Substitutions in a Minibinder for an Oligoketide Cyclase/Lipid Transport Protein

The target, a gammaproteobacterial oligoketide cyclase/lipid transport protein or one domain of it: MAKIERSALVMHSAEDMYKLVKDVASYPQFLPWCDRAHVNEETADSLEAGMTIKKGGLEQTFTTRNALNPPHSMSLQLVDGPFDKLDGLFEFQALSDEACKVVLTLDFEVKGRILSMTLSPILKQAANTMVDAFVKRADVVYGKK

The starting binder, 65 residues long: SKLEETIEEAERILMEAQKELMKEINAAPPGSPEQGKALVGAFQTLFSLNKALEKRIEEVEKEEQ

Folding the sequences together gives this model.
Amino acid sequence: MAKIERSALVMHSAEDMYKLVKDVASYPQFLPWCDRAHVNEETADSLEAGMTIKKGGLEQTFTTRNALNPPHSMSLQLVDGPFDKLDGLFEFQALSDEACKVVLTLDFEVKGRILSMTLSPILKQAANTMVDAFVKRADVVYGKK
Amino acid sequence: SKLEETIEEAERILMEAQKELMKEINAAPPGSPEQGKALVGAFQTLFSLNKALEKRIEEVEKEEQ
């Protein structure tokens, strides 16, 4: 079991950042590796959605089932992929009406200690890249404050 | 033993592959399409390589029994 954490302080409200992360359909507009997104189901407390990435003529689709706790948090559980387990948690910790701390925690399992050790830095970089993309997107959508 | 040597070699192969894949990831601009593709490729490469190495270790383990 390996855990990864990435956090960022942003000059946008917890509610704004929550809404941005929840809007999976918009991901292709600002996540350059994301070819397309899909939303399978959405209710008040649940969202099943994901994205498709293309590389070398091959496609990889990632789908998560998310438990929604607006505007505080959103958990993610990978439905389909090569990991034995890949779970995530976005937290949006209000600092003021116009600022929050965004925290992404990832927890993964694979068979093999060495595979886990080699994947951990790569997954950490993926988390950094994703949080950075959301922060940049928030400035575009809500205006830099 | 042959098993111990095979396990150590598999560890070296995975670590060296990860080192090279991280170079490619870090060479790409943060958040770019190139970085996203490098990250996806790194996951695929390490999963595939690990599977092949585990199969090799199992074969050597049976030979030592």
């Amino acid at each position: 079991m390996a855990k990864i954490e990435r956090s960022a302080l942003v000059m946008h409200s917890a509610e704004d950042m929550y809404k941005l992360v929840k809007d999976v359909a918009s991901y292709p507009q600002f996540l350059p590796w994301c070819d397309r997104a899909h939303v399978n189901e959405e209710t008040a407390d649940s969202l099943e959605a994901g994205m498709t990435i293309k590389k070398g003529g091959l496609e990889q689709t990632f789908t998560t089932r998310n438990a929604l706790n607006p505007p505080h948090s959103m958990s993610l559980q990978l439905v389909d992929g090569p990991f034995d387990k890949l779970d995530g948690l976005f937290e949006f910790q209000a600092l003021s009406d116009e600022a929050c701390k965004v925290v992404l925690t990832l927890d993964f399992e694979v068979k093999g200690r060495i595979l886990s050790m080699t994947l951990s830095p790569i997954l950490k970089q993926a988390a950094n890249t994703m949080v950075d993309a959301f922060v940049k997107r928030a400035d575009v959508v809500y205006g830099k404050k | 033993s042959k098993l111990e040597e095979t396990i150590e070699e598999a560890e070296r192969i995975l670590m060296e592959a990860q080192k090279e894949l991280m170079k490619e990831i870090n060479a790409a601009p943060p958040g770019s399409p190139e970085q996203g593709k490098a990250l996806v490729g790194a996951f695929q490469t390490l999963f595939s390589l690990n599977k092949a190495l585990e199969k090799r270790i199992e074969e050597v383990e049976k030979e030592e029994q």

The binder's two helices face a largely hydrophobic helical stretch of the target, from I114 to T129. Nearby lie target strands carrying I53 to K55, Q60 and F62, and loops carrying P32, W33, P82, F83, V110 and K111. Every structure and binding effect here is computed, not measured. Each design is built on the best so far, called the incumbent, and compared with it.

With Q18N in its first helix, is the binder predicted to hold the target as well as before? No, it holds less well. Q18 rests on target T118 and hydrogen-bonds to its backbone. Asparagine keeps the contact but loses the bond, probably because it is one carbon shorter.

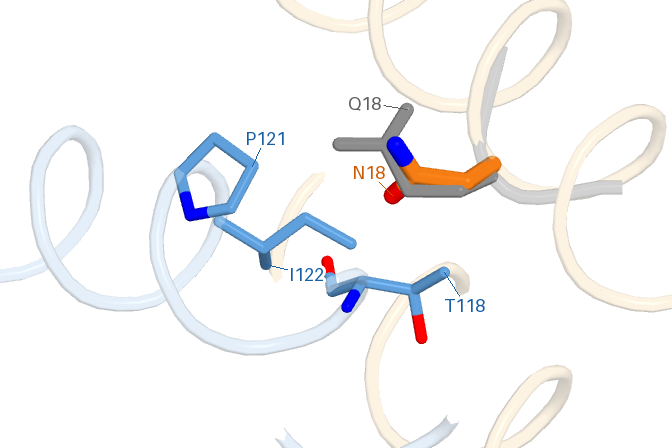
Q18N beside target T118, P121 and I122, with the old side chain gray, the new one orange and target residues blue. Throughout, dashed lines are the polar contacts of just the one model drawn; some don't hold up in repeat predictions, and the text doesn't count them.

Do M22I in the first helix and F47L in the second improve the modelled fit? No, predicted binding worsens. Position 22 keeps target I122 but loses P121. Where F47 spans target P82, F83, V110, L115 and L119, leucine reaches only P82 and L115. Neighboring contacts also rearrange. Thinner hydrophobic packing is a likely cause, though the two substitutions cannot be judged separately.

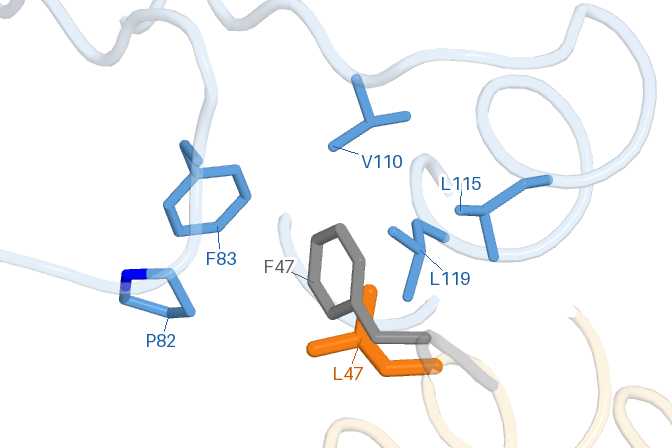
F47L with target P82, F83, V110, L115 and L119.

Is the binder with G41E, in the second helix, expected to bind more tightly or more loosely? Neither; it binds about as well. Glycine only grazes target K55, while glutamate lies against it and forms a salt bridge. The cost of taking both charges away from water may cancel the gain.

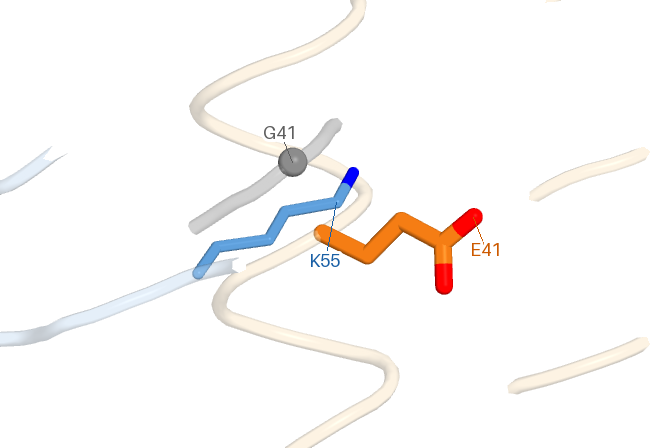
G41E beside target K55.

If the second helix carried G36A and E54D, would predicted binding get stronger? No, it would stay about the same. Alanine turns a faint contact with target W33 into packing against P32 and W33, while the shorter aspartate gives up a marginal contact with target K111. Both effects may be small, or they may offset each other.

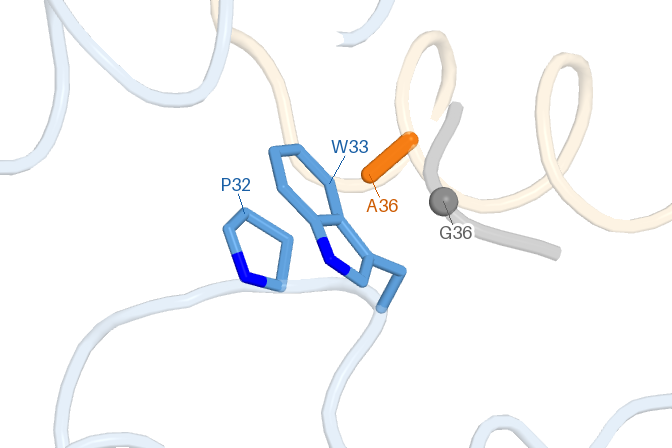
G36A beside target P32 and W33.

Does the second-helix variant L46T keep its grip in the model? Yes, just about as well. Leucine touches target T118 and L119, threonine only L119, and binder F47 slips off target L115. Position 46 seems to tolerate a smaller, more polar residue.

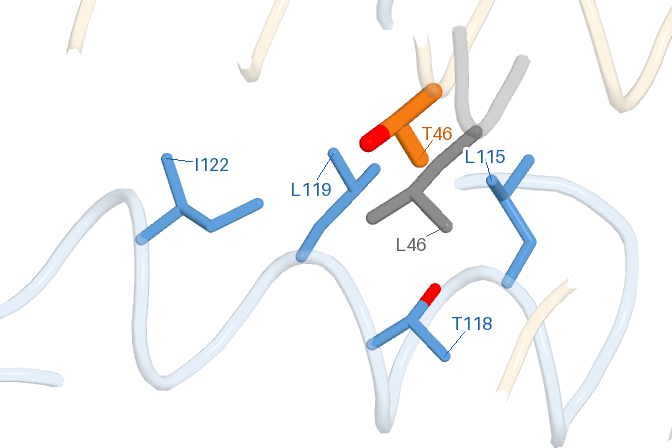
L46T with target L115, T118, L119 and I122.

Does Q18R improve the computed match between the surfaces? No, predicted binding worsens. Arginine stretches across target T118, P121 and I122, and the backbone of binder P30 gains a hydrogen bond to target K136. Yet arginine, like asparagine, loses the bond to the T118 backbone, which suggests that this bond matters more than extra contact.

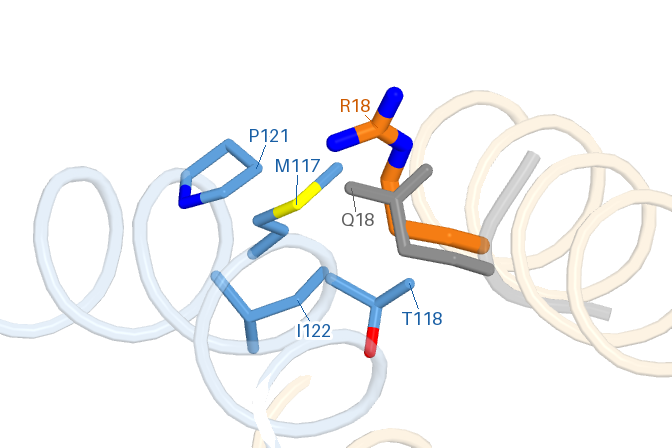
Q18R with target M117, T118, P121 and I122.

Does M15T, in the first helix, tighten or loosen predicted binding? Neither; it is much the same. Methionine brushes target T118, and threonine brushes I114 and T118. Neither packs firmly, so little appears to be at stake.

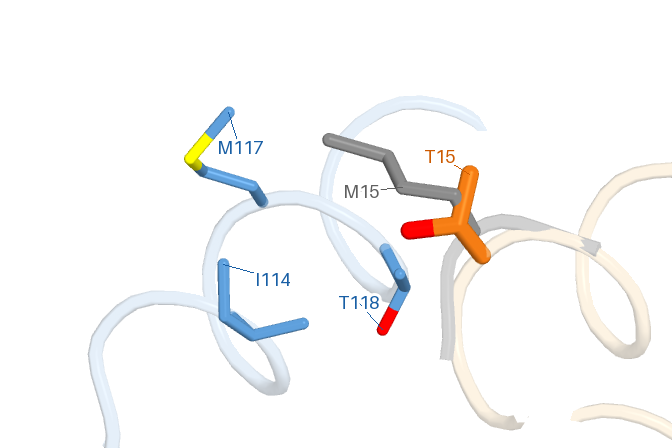
M15T near target I114, M117 and T118.

Would K37L, in the second helix, strengthen binding in the model? No, it would stay about level. Lysine scarcely meets target K55. With leucine, the binder's backbone hydrogen-bonds to K55, but the nonpolar side chain finds no steady packing partner.

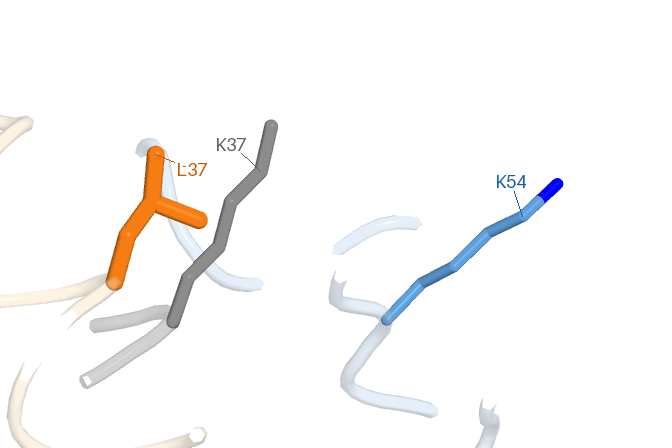
K37L near target K54.

Is the second-helix variant N50T expected to hold on as firmly as the incumbent? No, it holds less well. Both residues lie against target L115, so the contacts leave the loss unexplained. Threonine's branched shape may suit the helix less well here.

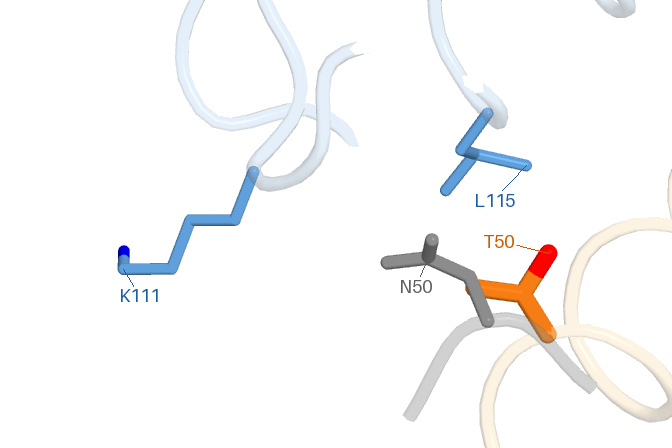
N50T with target K111 and L115.

Does K37Q improve the predicted fit? Yes, computed binding improves greatly. Where lysine hardly touched the target, glutamine lies along K55 and hydrogen-bonds to the backbone of K54. Leucine also removed the positive charge, without benefit, so the amide's bond to the strand is the likelier explanation. This design becomes the incumbent.

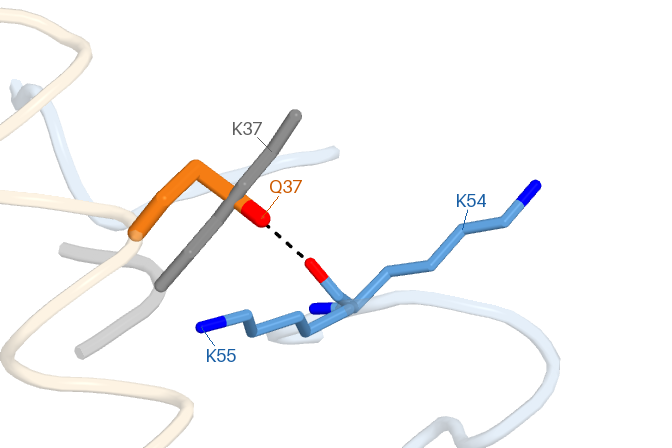
K37Q beside target K54 and K55.

With M22F and Q37L, is the binder predicted to bind more tightly or more loosely? Far more loosely. Phenylalanine touches target P121 and I122, as methionine did. Leucine gives up the K54 bond and K55 contact and rests on target W33. New contacts from binder P33 and Q35 do not compensate. Given leucine's earlier showing, losing glutamine probably hurts, although M22F may contribute.

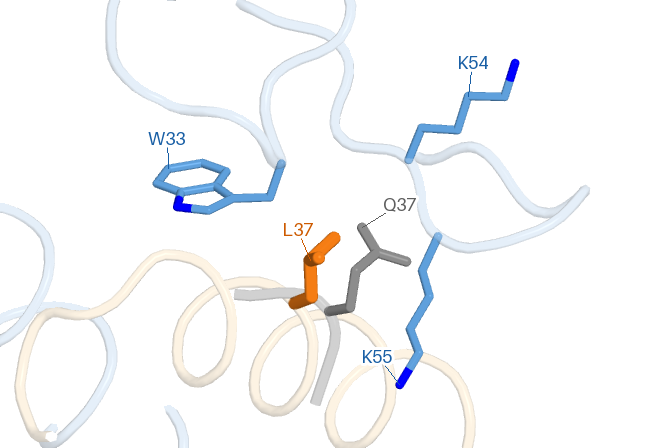
Q37L with target W33, K54 and K55.

If the second helix carried Q37Y and F43H, would modelled binding get stronger? No, it would weaken sharply. Tyrosine hydrogen-bonds to the backbone of target P32 instead of K54, and binder V40 loses target K55. Position 43 trades target L119 for P82 and F83, placing a polar ring in hydrophobic surroundings. Either substitution could be responsible.

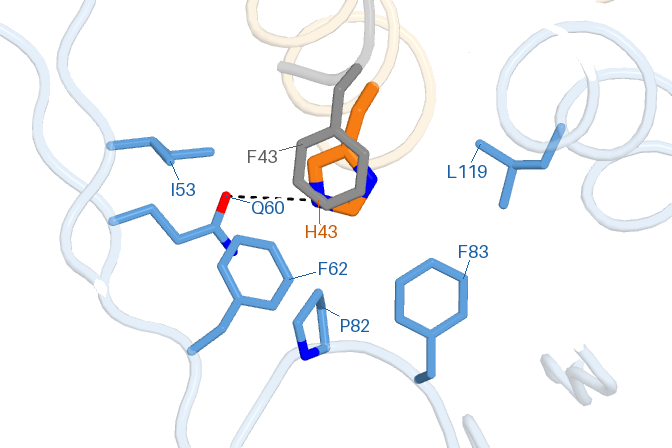
F43H with target I53, Q60, F62, P82, F83 and L119.

With P33K, early in the second helix, does the binder still hold on in the prediction? Yes, and even better. The incumbent's proline only skims target P32, whereas lysine packs against it. Binder V40 also moves from target K55 onto Q60 and F62, so replacing the rigid proline may let the helix settle more snugly. The new incumbent carries K37Q and P33K.

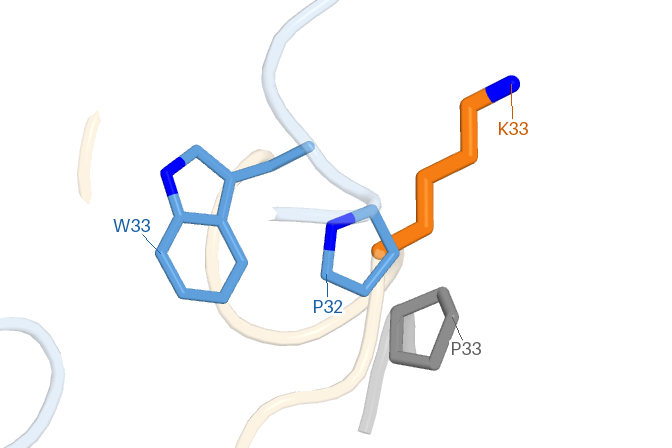
P33K beside target P32 and W33.

Do L14Y in the first helix and L39M in the second improve modelled complementarity? No, predicted binding becomes much worse. Tyrosine keeps leucine's contact with target I114. Methionine retains target Q125 and A126 but exchanges hydrophobic I122 for the more polar T129, and binder V40 loses target F62. Those losses are plausible causes, though tyrosine's bulk could also matter.

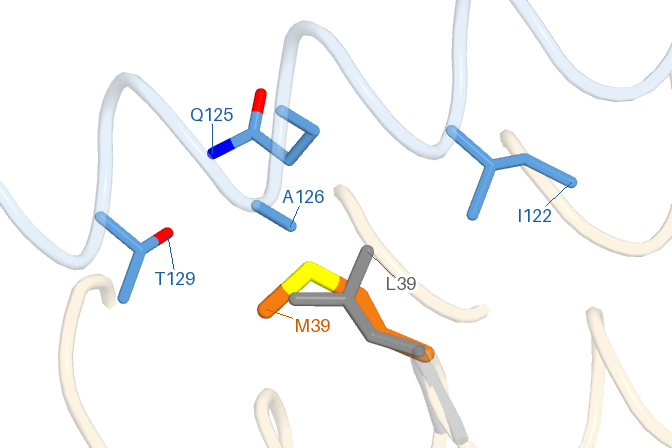
L39M with target I122, Q125, A126 and T129.

Do L14M and F43L make computed binding tighter or looser than the incumbent's? Tighter. Flexible methionine keeps target I114 and also reaches L115. Leucine at 43 keeps target I122 and L123 while releasing F83 and L119. The gain could come from methionine's reach, an easier fit for leucine, or both. The pair joins the incumbent.

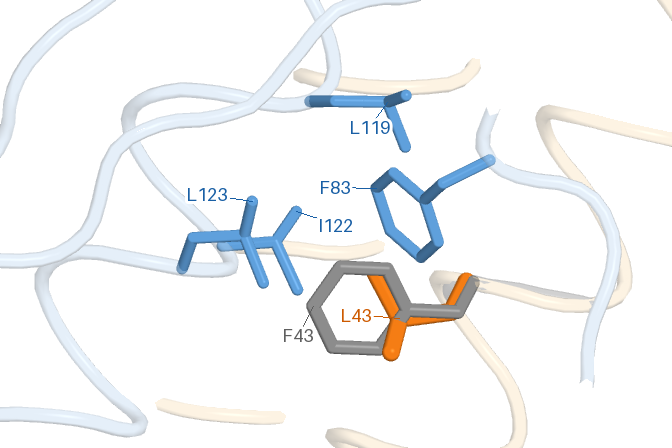
F43L with target F83, L119, I122 and L123.

Would S32W, in the loop between the binder's helices, strengthen predicted binding? No, it would weaken it greatly. Serine lightly touches target P32 and W33, while tryptophan presses on P32, A133 and K136. The binder shifts, losing the bond from Q37 to target K54 and the packing of V40 on target Q60 and F62. The large ring appears to lever it out of place.

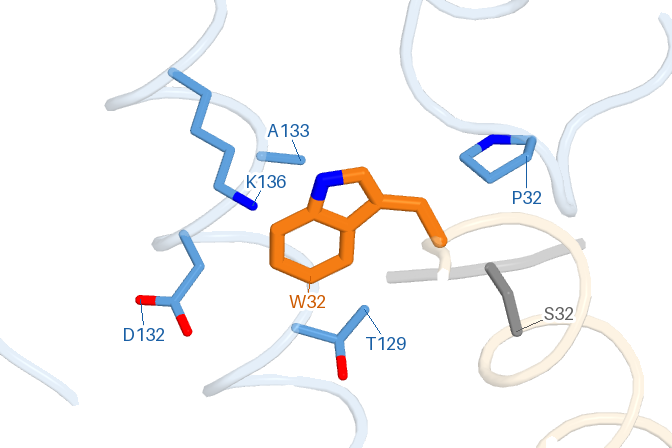
S32W with target P32, T129, D132, A133 and K136.

The best design carries L14M, P33K, K37Q and F43L, and is predicted to bind far better than the start, with a confidently modelled interface: SKLEETIEEAERIMMEAQKELMKEINAAPPGSKEQGQALVGALQTLFSLNKALEKRIEEVEKEEQ

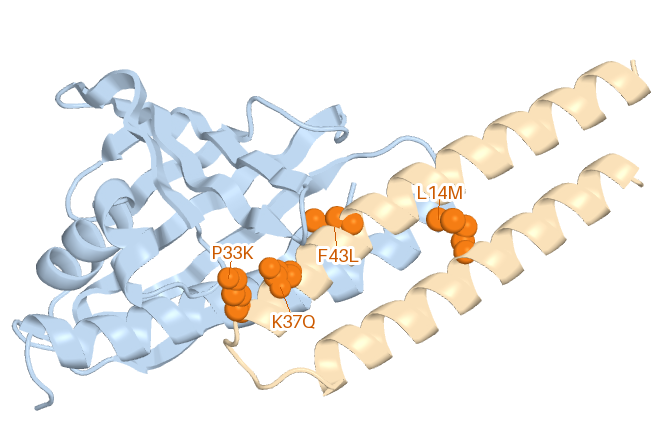
The whole final complex, with the target pale blue, the binder pale orange and side chains that differ from the start as orange spheres.

The predictions favor a hydrophobic face against the target's I114 to A126 stretch, supplied by binder M14, M22, I25, L39, L43 and L46, with F47 bridging to the P82 and V110 loops and V40 covering I53, Q60 and F62. The evidence for methionine at 14 and 22, leucine at 39 and 43 and an aromatic ring at 47 comes only from paired substitutions.

Around that face, the predictions most clearly favor glutamine at binder position 37, bonded to the target's K54 backbone. They also prefer lysine to proline at 33, asparagine to threonine at 50, and glutamine to asparagine or arginine at 18, although the final model shows Q18 packing on T118 without its earlier bond. Positions 15, 41 and 46 tolerate the replacements tried. The models argue against a bulky residue at 32, and against assuming that an added contact or salt bridge will improve binding.